The target was a DUF5133 domain-containing protein from Streptomycetaceae, possibly a single domain of the full protein. The site comprised its N-terminal loop and neighbouring helical surfaces, and the binder was an antibody Fv. All structures and binding effects described here were computed, not measured in a laboratory.

Target sequence: MLMAHPAVLKDLVEQYEALRSVHAEASTPEARRRMDDIASTLCVTTGTRDIEAALAAARSRVVEARPAPLLPS

Starting design: VH: EVQLVESGGGLVQPGGSLRLSCAASGFTFSDYWMTWVRQAPGKGLEWIGYINGRVGLTYYASWAKSRSTISRDTSKNTVYLQMGSLRAEDMAVYYCARASEYRGFGMDAWGQGTTVTVSS VL: AIRMTQSPSSFSASTGDRVTITCQASESSSDYLSWYQQKPGKAPKLLIYYVSNLESGVPSRFSGSGSGTDFTLTISSLQPEDFATYYCAQLGSNDTVEPVFGGGTKVEIK

The predicted pose of the binder on its target:
């Protein structure tokens, strides 16, 4: 049940990944809470139970919404 | 019963600011987006911004970004709009509405609006 | 940003008439299009979302259609309570969440 708008999903994924990257080097309680809130939101909006499944579903939804390149194989 | 009640309107001076409130009830606040939409006298509807109930993620109209802040207080199920540098063209009825991603951000519940008058 | 041109801006009609209101987007857009009804002194009311889905409690005489740039609201048989102003709203492309409202269509009696 992937009903969320692709632009929202893309933004949430980017924010989560940016926080995960920076947070791994300089941890704060506020950044951790923000990451947890985004992860929870991604799980709800993608209909998944964990962040890794949520990220995979969100990325798939974002790619599906983009115009396909018109390059022959 | 879904209810949205705006407050905080009134007379403001040019260059001043406004802070509006929208008290929500009758639904799970964290499951929805809240939005502000305004309507100048005799004019159409104009979107100002969204805020996500769960994470507080915000989006703003391009014209509103530099002078508007939308925030929420989940403990009170309340959304706020703060806007500065007010001008005559900001005179309008300001509506709070609920939007759902499952309805394509369709605004399926609206408050009655609160009126902001900018003195000349 | 995408622009929505709504037409006509106003017109007069009689009860029982079939009424058609159109919205045209300045560029091809998503199916995130909704229709709203607004009566004087009242807040707007959602009629249709995702181009053609009727909101709960909205009479079946209302219908929506369209794709790409051209979208239509139809009232199959106008009733006295349908005299109002109608707005379309669309979230532009999949790259934005900014809704743009049409200018509105006022449906007047006679």
């Amino acid at each position: 049940m992937l009903m969320a708008h692709p632009a929202v999903l893309k933004d949430l994924v980017e924010q989560y990944e940016a926080l995960r990257s920076v947070h791994a080097e300089a941890s704060t309680p506020e950044a951790r809470r923000r990451m947890d809130d985004i992860a929870s939101t991604l799980c709800v909006t993608t209909g998944t139970r964990d962040i890794e499944a949520a990220l995979a579903a969100a990325r798939s939804r974002v790619v599906e919404a983009r115009p396909a390149p018109l390059l022959p194989s | 019963e879904v209810q949205l009640v705006e407050s905080g309107g009134g007379l403001v001076q040019p260059g001043g600011s406004l802070r509006l409130s929208c008290a929500a009830s009758g639904f799970t606040f964290s499951d929805y987006w809240m939005t502000w939409v305004r309507q100048a006298p005799g004019k159409g509807l104009e979107w100002i911004g969204y805020i996500n109930g769960r994470v507080g993620l915000t989006y703003y109209a391009s014209w509103a970004k530099s002078r508007s802040t939308i925030s929420r207080d989940t403990s009170k199920n309340t959304v706020y709009l703060q806007m500065g540098s007010l001008r005559a063209e900001d005179m309008a009825v300001y509506y709070c509405a609920r939007a759902s991603e499952y309805r394509g951000f369709g605004m399926d519940a609206w408050g009655q609006g609160t009126t902001v008058t900018v003195s000349s | 940003a995408i622009r929505m041109t709504q037409s006509p801006s106003s017109f007069s009609a009689s009860t029982g008439d079939r009424v058609t209101i159109t919205c045209q987007a300045s560029e091809s857009s998503s199916d995130y299009l909704s229709w709203y009804q607004q009566k004087p002194g009242k807040a707007p009311k959602l009629l249709i979302y995702y181009v053609s889905n009727l909101e709960s409690g909205v009479p079946s005489r209302f219908s929506g259609s369209g794709s790409g740039t051209d979208f239509t609201l139809t009232i199959s048989s106008l009733q006295p309570e349908d005299f109002a102003t109608y707005y379309c709203a669309q979230l532009g492309s999949n790259d934005t969440v900014e809704p743009v409202f049409g200018g509105g269509t006022k449906v007047e009696i006679k």

Numbering is sequential along each chain rather than by an antibody convention. Binder residues are marked heavy-chain or light-chain, and unmarked residues belong to the target. The starting design served as the initial running best.

The first candidate was light-chain L91Y+N94I, both in CDR-L3. Light-chain Leu91 had rested against His5, while light-chain Asn94 had contacted Pro6 and Ala65 and hydrogen-bonded to the backbones of Ala7 and Ala65. The pair was predicted to be detrimental to binding. No reliable pose emerged, so the cause was uncertain, although isoleucine has no side-chain hydrogen-bond donor and tyrosine might have crowded His5.

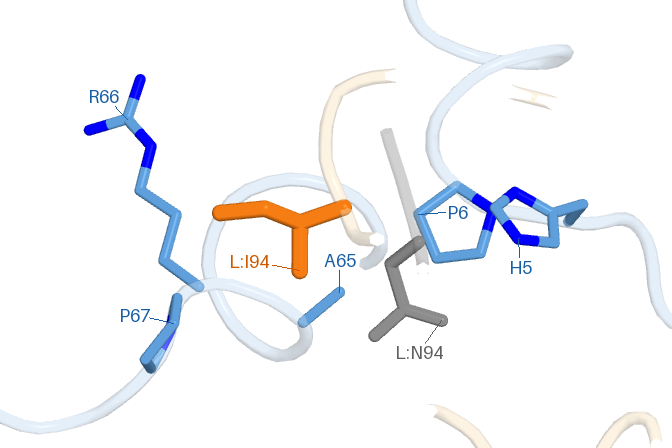
Light-chain N94I near His5, Pro6 and Ala65, with the old side chain gray, the new one orange and target residues blue. Dashes in these pictures mark polar contacts in a single prediction; some don't hold up in repeat predictions, and the text doesn't count them.

Heavy-chain N52Q+V55I altered CDR-H2. Heavy-chain Asn52 had made no consistent contact, whereas heavy-chain Val55 had lain against Asp37 and Thr41, with a backbone hydrogen bond to Arg34. The computed verdict was a greatly improved binder, which became the running best. Heavy-chain Gln52 reached Thr41, and heavy-chain Ile55 added Ile38 to the valine's contacts. Each side chain was one carbon larger, and together they probably filled space along this helix, although their contributions could not be separated.

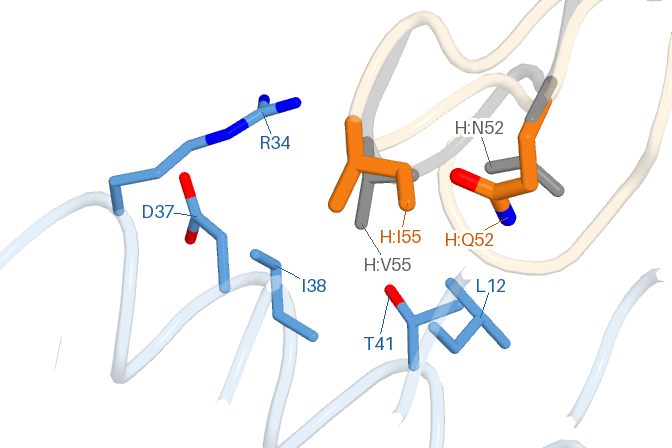
Heavy-chain V55I and N52Q with Leu12, Arg34, Asp37, Ile38 and Thr41.

Heavy-chain E101I was combined with light-chain N94D. In CDR-H3, heavy-chain Glu101 had contacted Ala4 and Thr45, hydrogen-bonding to the latter; light-chain Asn94 had met Pro6, Ala7 and Ala65. According to the prediction, this variant bound far worse than the running best. Heavy-chain Ile101 kept both neighbours without the hydrogen bond, while light-chain Asp94 only grazed His5 and Ala7. Either the lost bond or the loosened CDR-L3 could have been responsible.

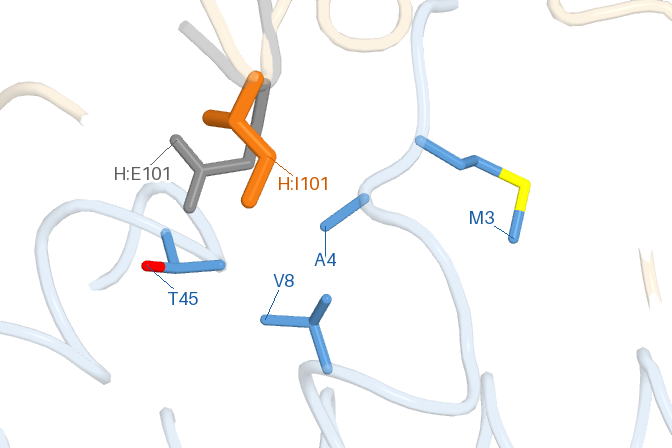
Heavy-chain E101I with Met3, Ala4, Val8 and Thr45.

Light-chain Y50K+N94G replaced a CDR-L2 tyrosine that had lain against Met3 and the asparagine beside Pro6, Ala7 and Ala65. These substitutions were predicted to be strongly detrimental to binding. The candidate could not be placed with confidence. Lysine may have been a poor partner for the nonpolar methionine, and glycine offered no side chain for packing.

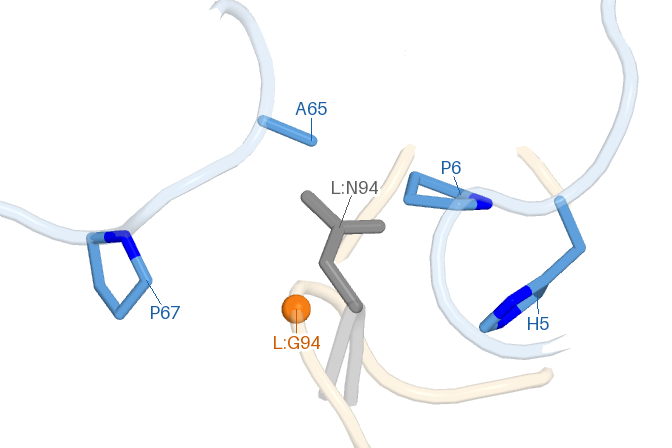
Light-chain N94G with His5, Pro6, Ala65 and Pro67.

In heavy-chain Y59F+F105Q, the original CDR-H2 tyrosine had contacted Val8 and hydrogen-bonded to Asp11, and the CDR-H3 phenylalanine had rested on His5. The modelled verdict was a severely impaired binder. The pose shifted: heavy-chain Phe59 kept Val8 but had no hydroxyl for Asp11, heavy-chain Gln105 met Leu2 instead of His5, and CDR-H2 lost contacts with Asp37, Ser40 and Thr41. Removing a polar anchor and an aromatic contact together probably let the binder slide.

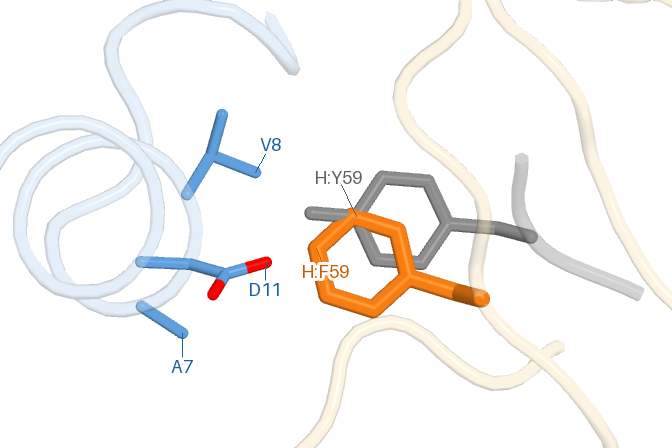
Heavy-chain Y59F with Ala7, Val8 and Asp11.

Heavy-chain R54T+E101Y came next. Heavy-chain Arg54 had lain along Asp37 and Ser40 and hydrogen-bonded to Thr41, and heavy-chain Glu101 had contacted Ala4 and Thr45. The variant was predicted to bind far worse than the running best. Its placement was unreliable, but threonine plausibly lacked the arginine's reach, and tyrosine may have been too large beside Ala4.

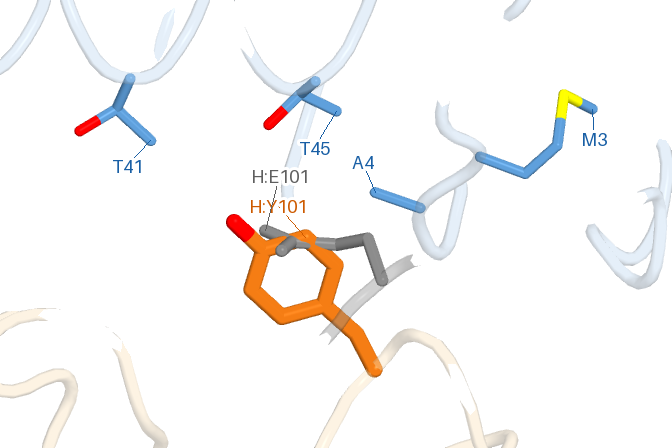
Heavy-chain E101Y with Met3, Ala4, Thr41 and Thr45.

Heavy-chain G53A+Y102K changed a CDR-H2 glycine with no lasting target contact and a CDR-H3 tyrosine that had touched Val44 and hydrogen-bonded to its backbone. The pair was predicted to be beneficial for binding and was carried forward. Heavy-chain Ala53 still made no regular contact, and heavy-chain Lys102 only brushed Met3, so the contacts did not explain the gain. Alanine might have stiffened its loop.

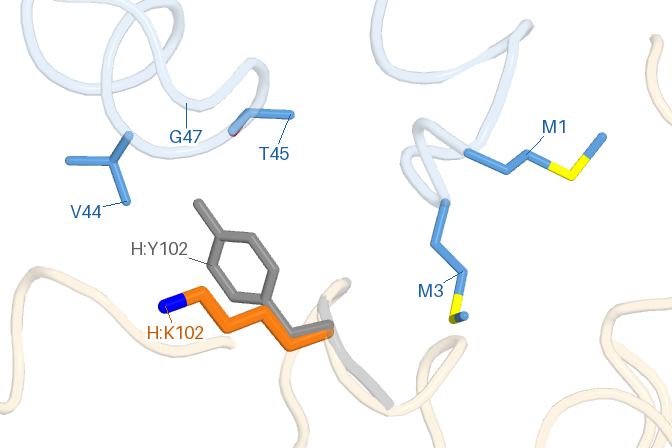
Heavy-chain Y102K with Met1, Met3, Val44 and Thr45.

Heavy-chain R103I was paired with light-chain N94D. The CDR-H3 arginine had only skimmed Met3, while the asparagine had contacted Pro6, Ala7 and Ala65. The computed verdict was an impaired binder. Heavy-chain Ile103 found no stable partner, and light-chain Asp94 kept Ala65 and the backbone bond to Ala7 but lost Pro6. Both aspartate variants had thus given up Pro6, suggesting that a negative charge suited this largely nonpolar patch poorly.

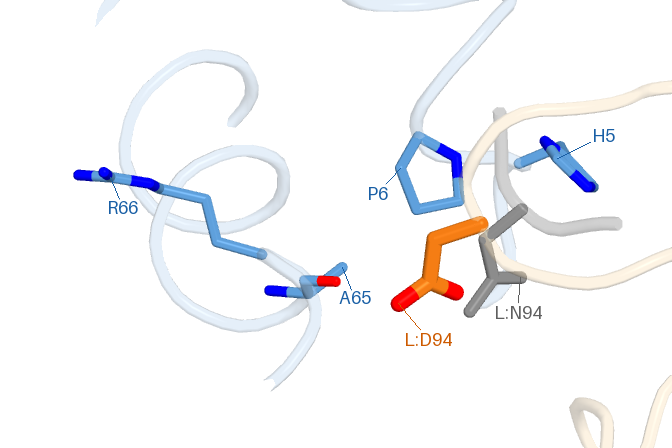
Light-chain N94D with His5, Pro6, Ala65 and Arg66.

Heavy-chain Y59N was joined by light-chain Y32S. Heavy-chain Tyr59 had engaged Val8 and Asp11. Light-chain Tyr32, in CDR-L1, had lain along Met3 to Pro6, hydrogen-bonding to Arg61 and the backbones of Met3, Ala4 and His5. According to the prediction, the variant bound far worse than the running best. No dependable pose was found; the small polar replacements presumably matched neither the reach nor the surface of the rings.

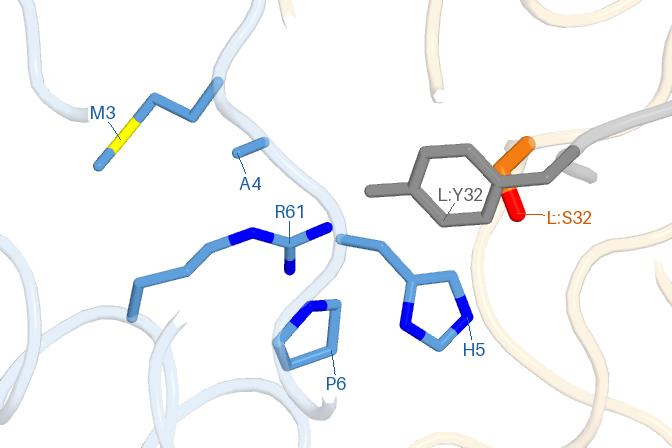
Light-chain Y32S with Met3, Ala4, His5, Pro6 and Arg61.

Heavy-chain E101I+R103I replaced the glutamate against Ala4 and Thr45 and the arginine at the edge of Met3. The combination was predicted to be beneficial for binding and became the running best. Heavy-chain Ile101 contacted Val8 as well as Ala4 and Thr45, while heavy-chain Ile103 remained peripheral. Heavy-chain Lys102 and Phe105 gained Val44 and Val8, respectively. A branched aliphatic side chain likely suited the small nonpolar groups around heavy-chain position 101. Each isoleucine had previously fared poorly alongside light-chain N94D, which implicated the aspartate, although the backgrounds differed.

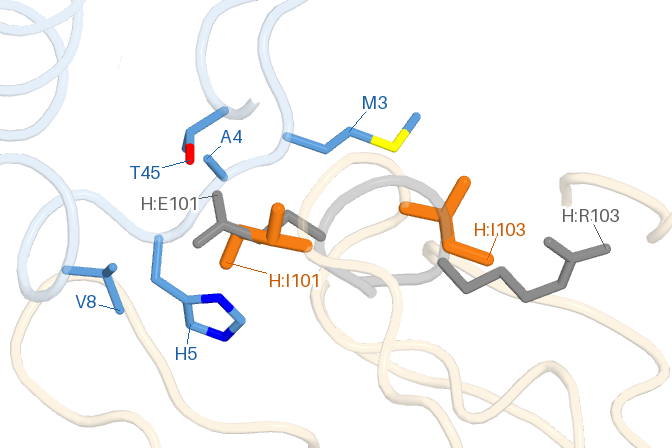
Heavy-chain E101I and R103I with Met3, Ala4, His5, Val8 and Thr45.

In light-chain N53F+L91Y, the original CDR-L2 asparagine had grazed Met3, and the leucine had made a backbone hydrogen bond to His5. The modelled verdict was a severely impaired binder. Both replacements kept those contacts, but heavy-chain Phe105 lost His5. Crowding by the tyrosine would fit both L91Y candidates, although neither isolated it.

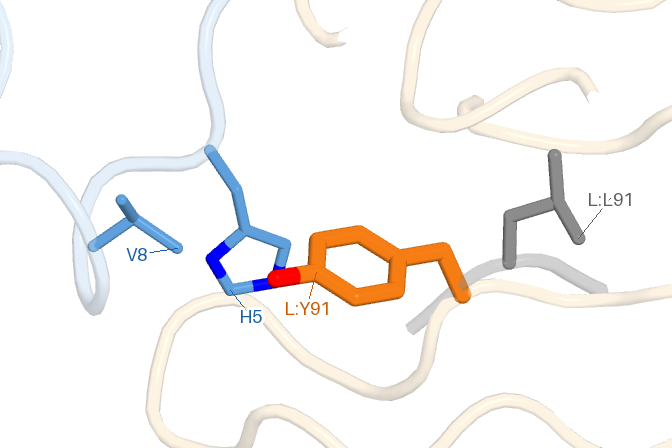
Light-chain L91Y with His5 and Val8.

Light-chain N53H+V97T changed the same asparagine near Met3 and a CDR-L3 valine that had rested on His5. This variant was predicted to bind far worse than the running best. Light-chain His53 met Leu2, light-chain Thr97 contacted Ala7 instead of His5, and heavy-chain Phe105 again lost His5. A hydroxyl may have disturbed the nonpolar surroundings of the histidine, but light-chain position 53, altered in both candidates, could also have contributed.

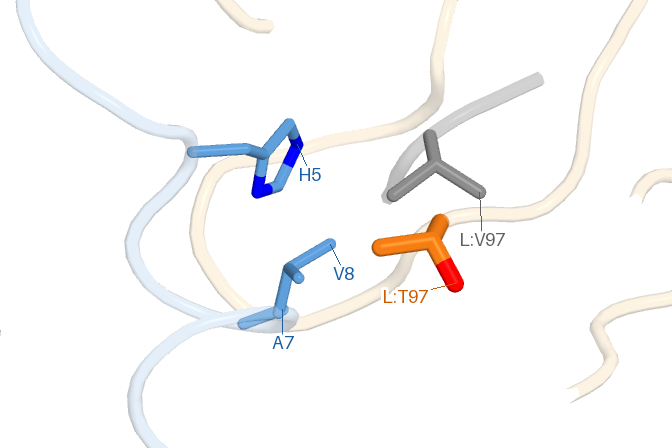
Light-chain V97T with His5, Ala7 and Val8.

Heavy-chain Y59F+I103V trimmed the tyrosine that had engaged Val8 and Asp11 and the isoleucine that had skimmed Met3. The pair was predicted to be strongly detrimental to binding. No trustworthy pose resulted. With heavy-chain position 103 so peripheral, the likelier cause was loss of the hydrogen bond to Asp11, consistent with both earlier substitutions of this tyrosine.

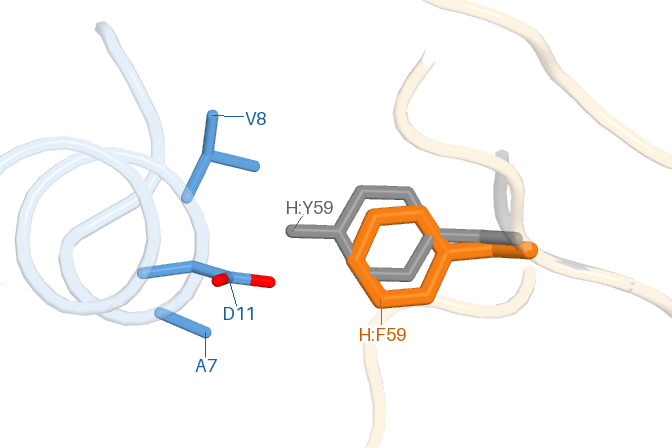
Heavy-chain Y59F, laid onto the earlier design's pose, with Ala7, Val8 and Asp11.

Heavy-chain L57R was combined with light-chain G92T. The CDR-H2 leucine had contacted Asp11, and the CDR-L3 glycine had lightly touched His5. The computed verdict was a severely impaired binder. Without a reliable pose, there was no evidence that the arginine paired with Asp11. Either larger side chain might have lacked room.

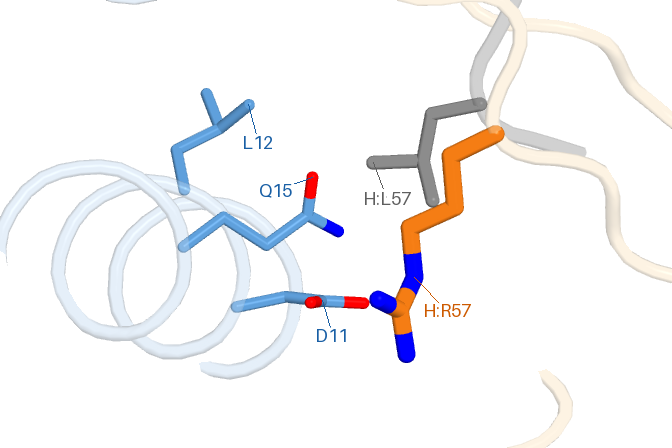
Heavy-chain L57R, laid onto the earlier design's pose, with Asp11, Leu12 and Gln15.

Heavy-chain R54S with light-chain G92N replaced the arginine spanning Asp37, Ser40 and Thr41 and the glycine beside His5. According to the prediction, the variant bound far worse than the running best. Its position on the target was again uncertain. Shortening the arginine and enlarging the glycine had each accompanied a large loss before, so either could have been responsible.

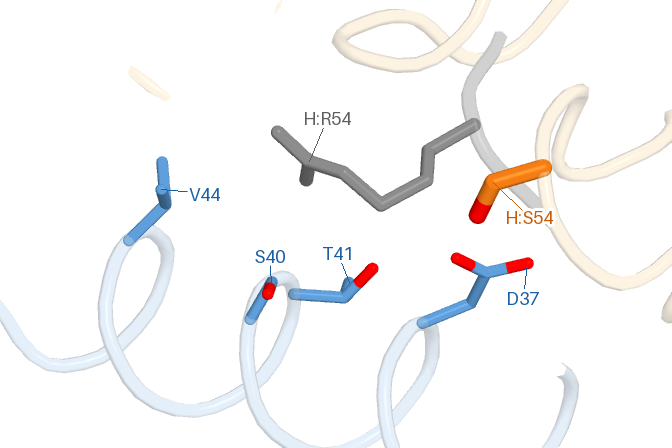
Heavy-chain R54S with Asp37, Ser40, Thr41 and Val44.

The best design overall carried heavy-chain N52Q+G53A+V55I+E101I+Y102K+R103I and an unchanged light chain. It was predicted to bind far better than the starting design, with a confidently modelled interface.

Final design: VH: EVQLVESGGGLVQPGGSLRLSCAASGFTFSDYWMTWVRQAPGKGLEWIGYIQARIGLTYYASWAKSRSTISRDTSKNTVYLQMGSLRAEDMAVYYCARASIKIGFGMDAWGQGTTVTVSS VL: AIRMTQSPSSFSASTGDRVTITCQASESSSDYLSWYQQKPGKAPKLLIYYVSNLESGVPSRFSGSGSGTDFTLTISSLQPEDFATYYCAQLGSNDTVEPVFGGGTKVEIK

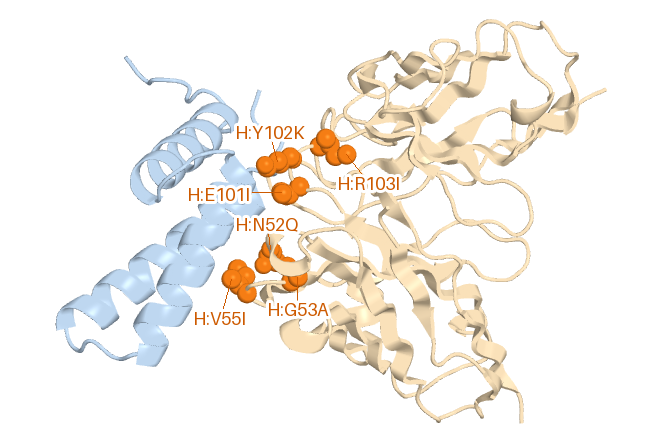
The final complex, with the target pale blue, the binder pale orange and side chains that differ from the start as orange spheres.

Because substitutions were always paired, preferences at single positions remained inferences. Along the helix from Arg34 to Thr45, the predictions favored slightly larger side chains, heavy-chain Gln52 and Ile55, beside the long, hydrogen-bonding heavy-chain Arg54. Around Ala4, Val8 and Thr45 they favored aliphatic heavy-chain Ile101, and at Asp11 the hydroxyl-bearing ring of heavy-chain Tyr59. The N-terminal loop was best served by aromatic light-chain Tyr32 and Tyr50, nonpolar heavy-chain Phe105 and light-chain Val97 against His5, and a neutral amide, light-chain Asn94, beside Pro6 and Ala65. The predictions argued against shortening heavy-chain Arg54, removing the heavy-chain Tyr59 hydroxyl, replacing light-chain Asn94, and adding bulk or polar side chains around His5.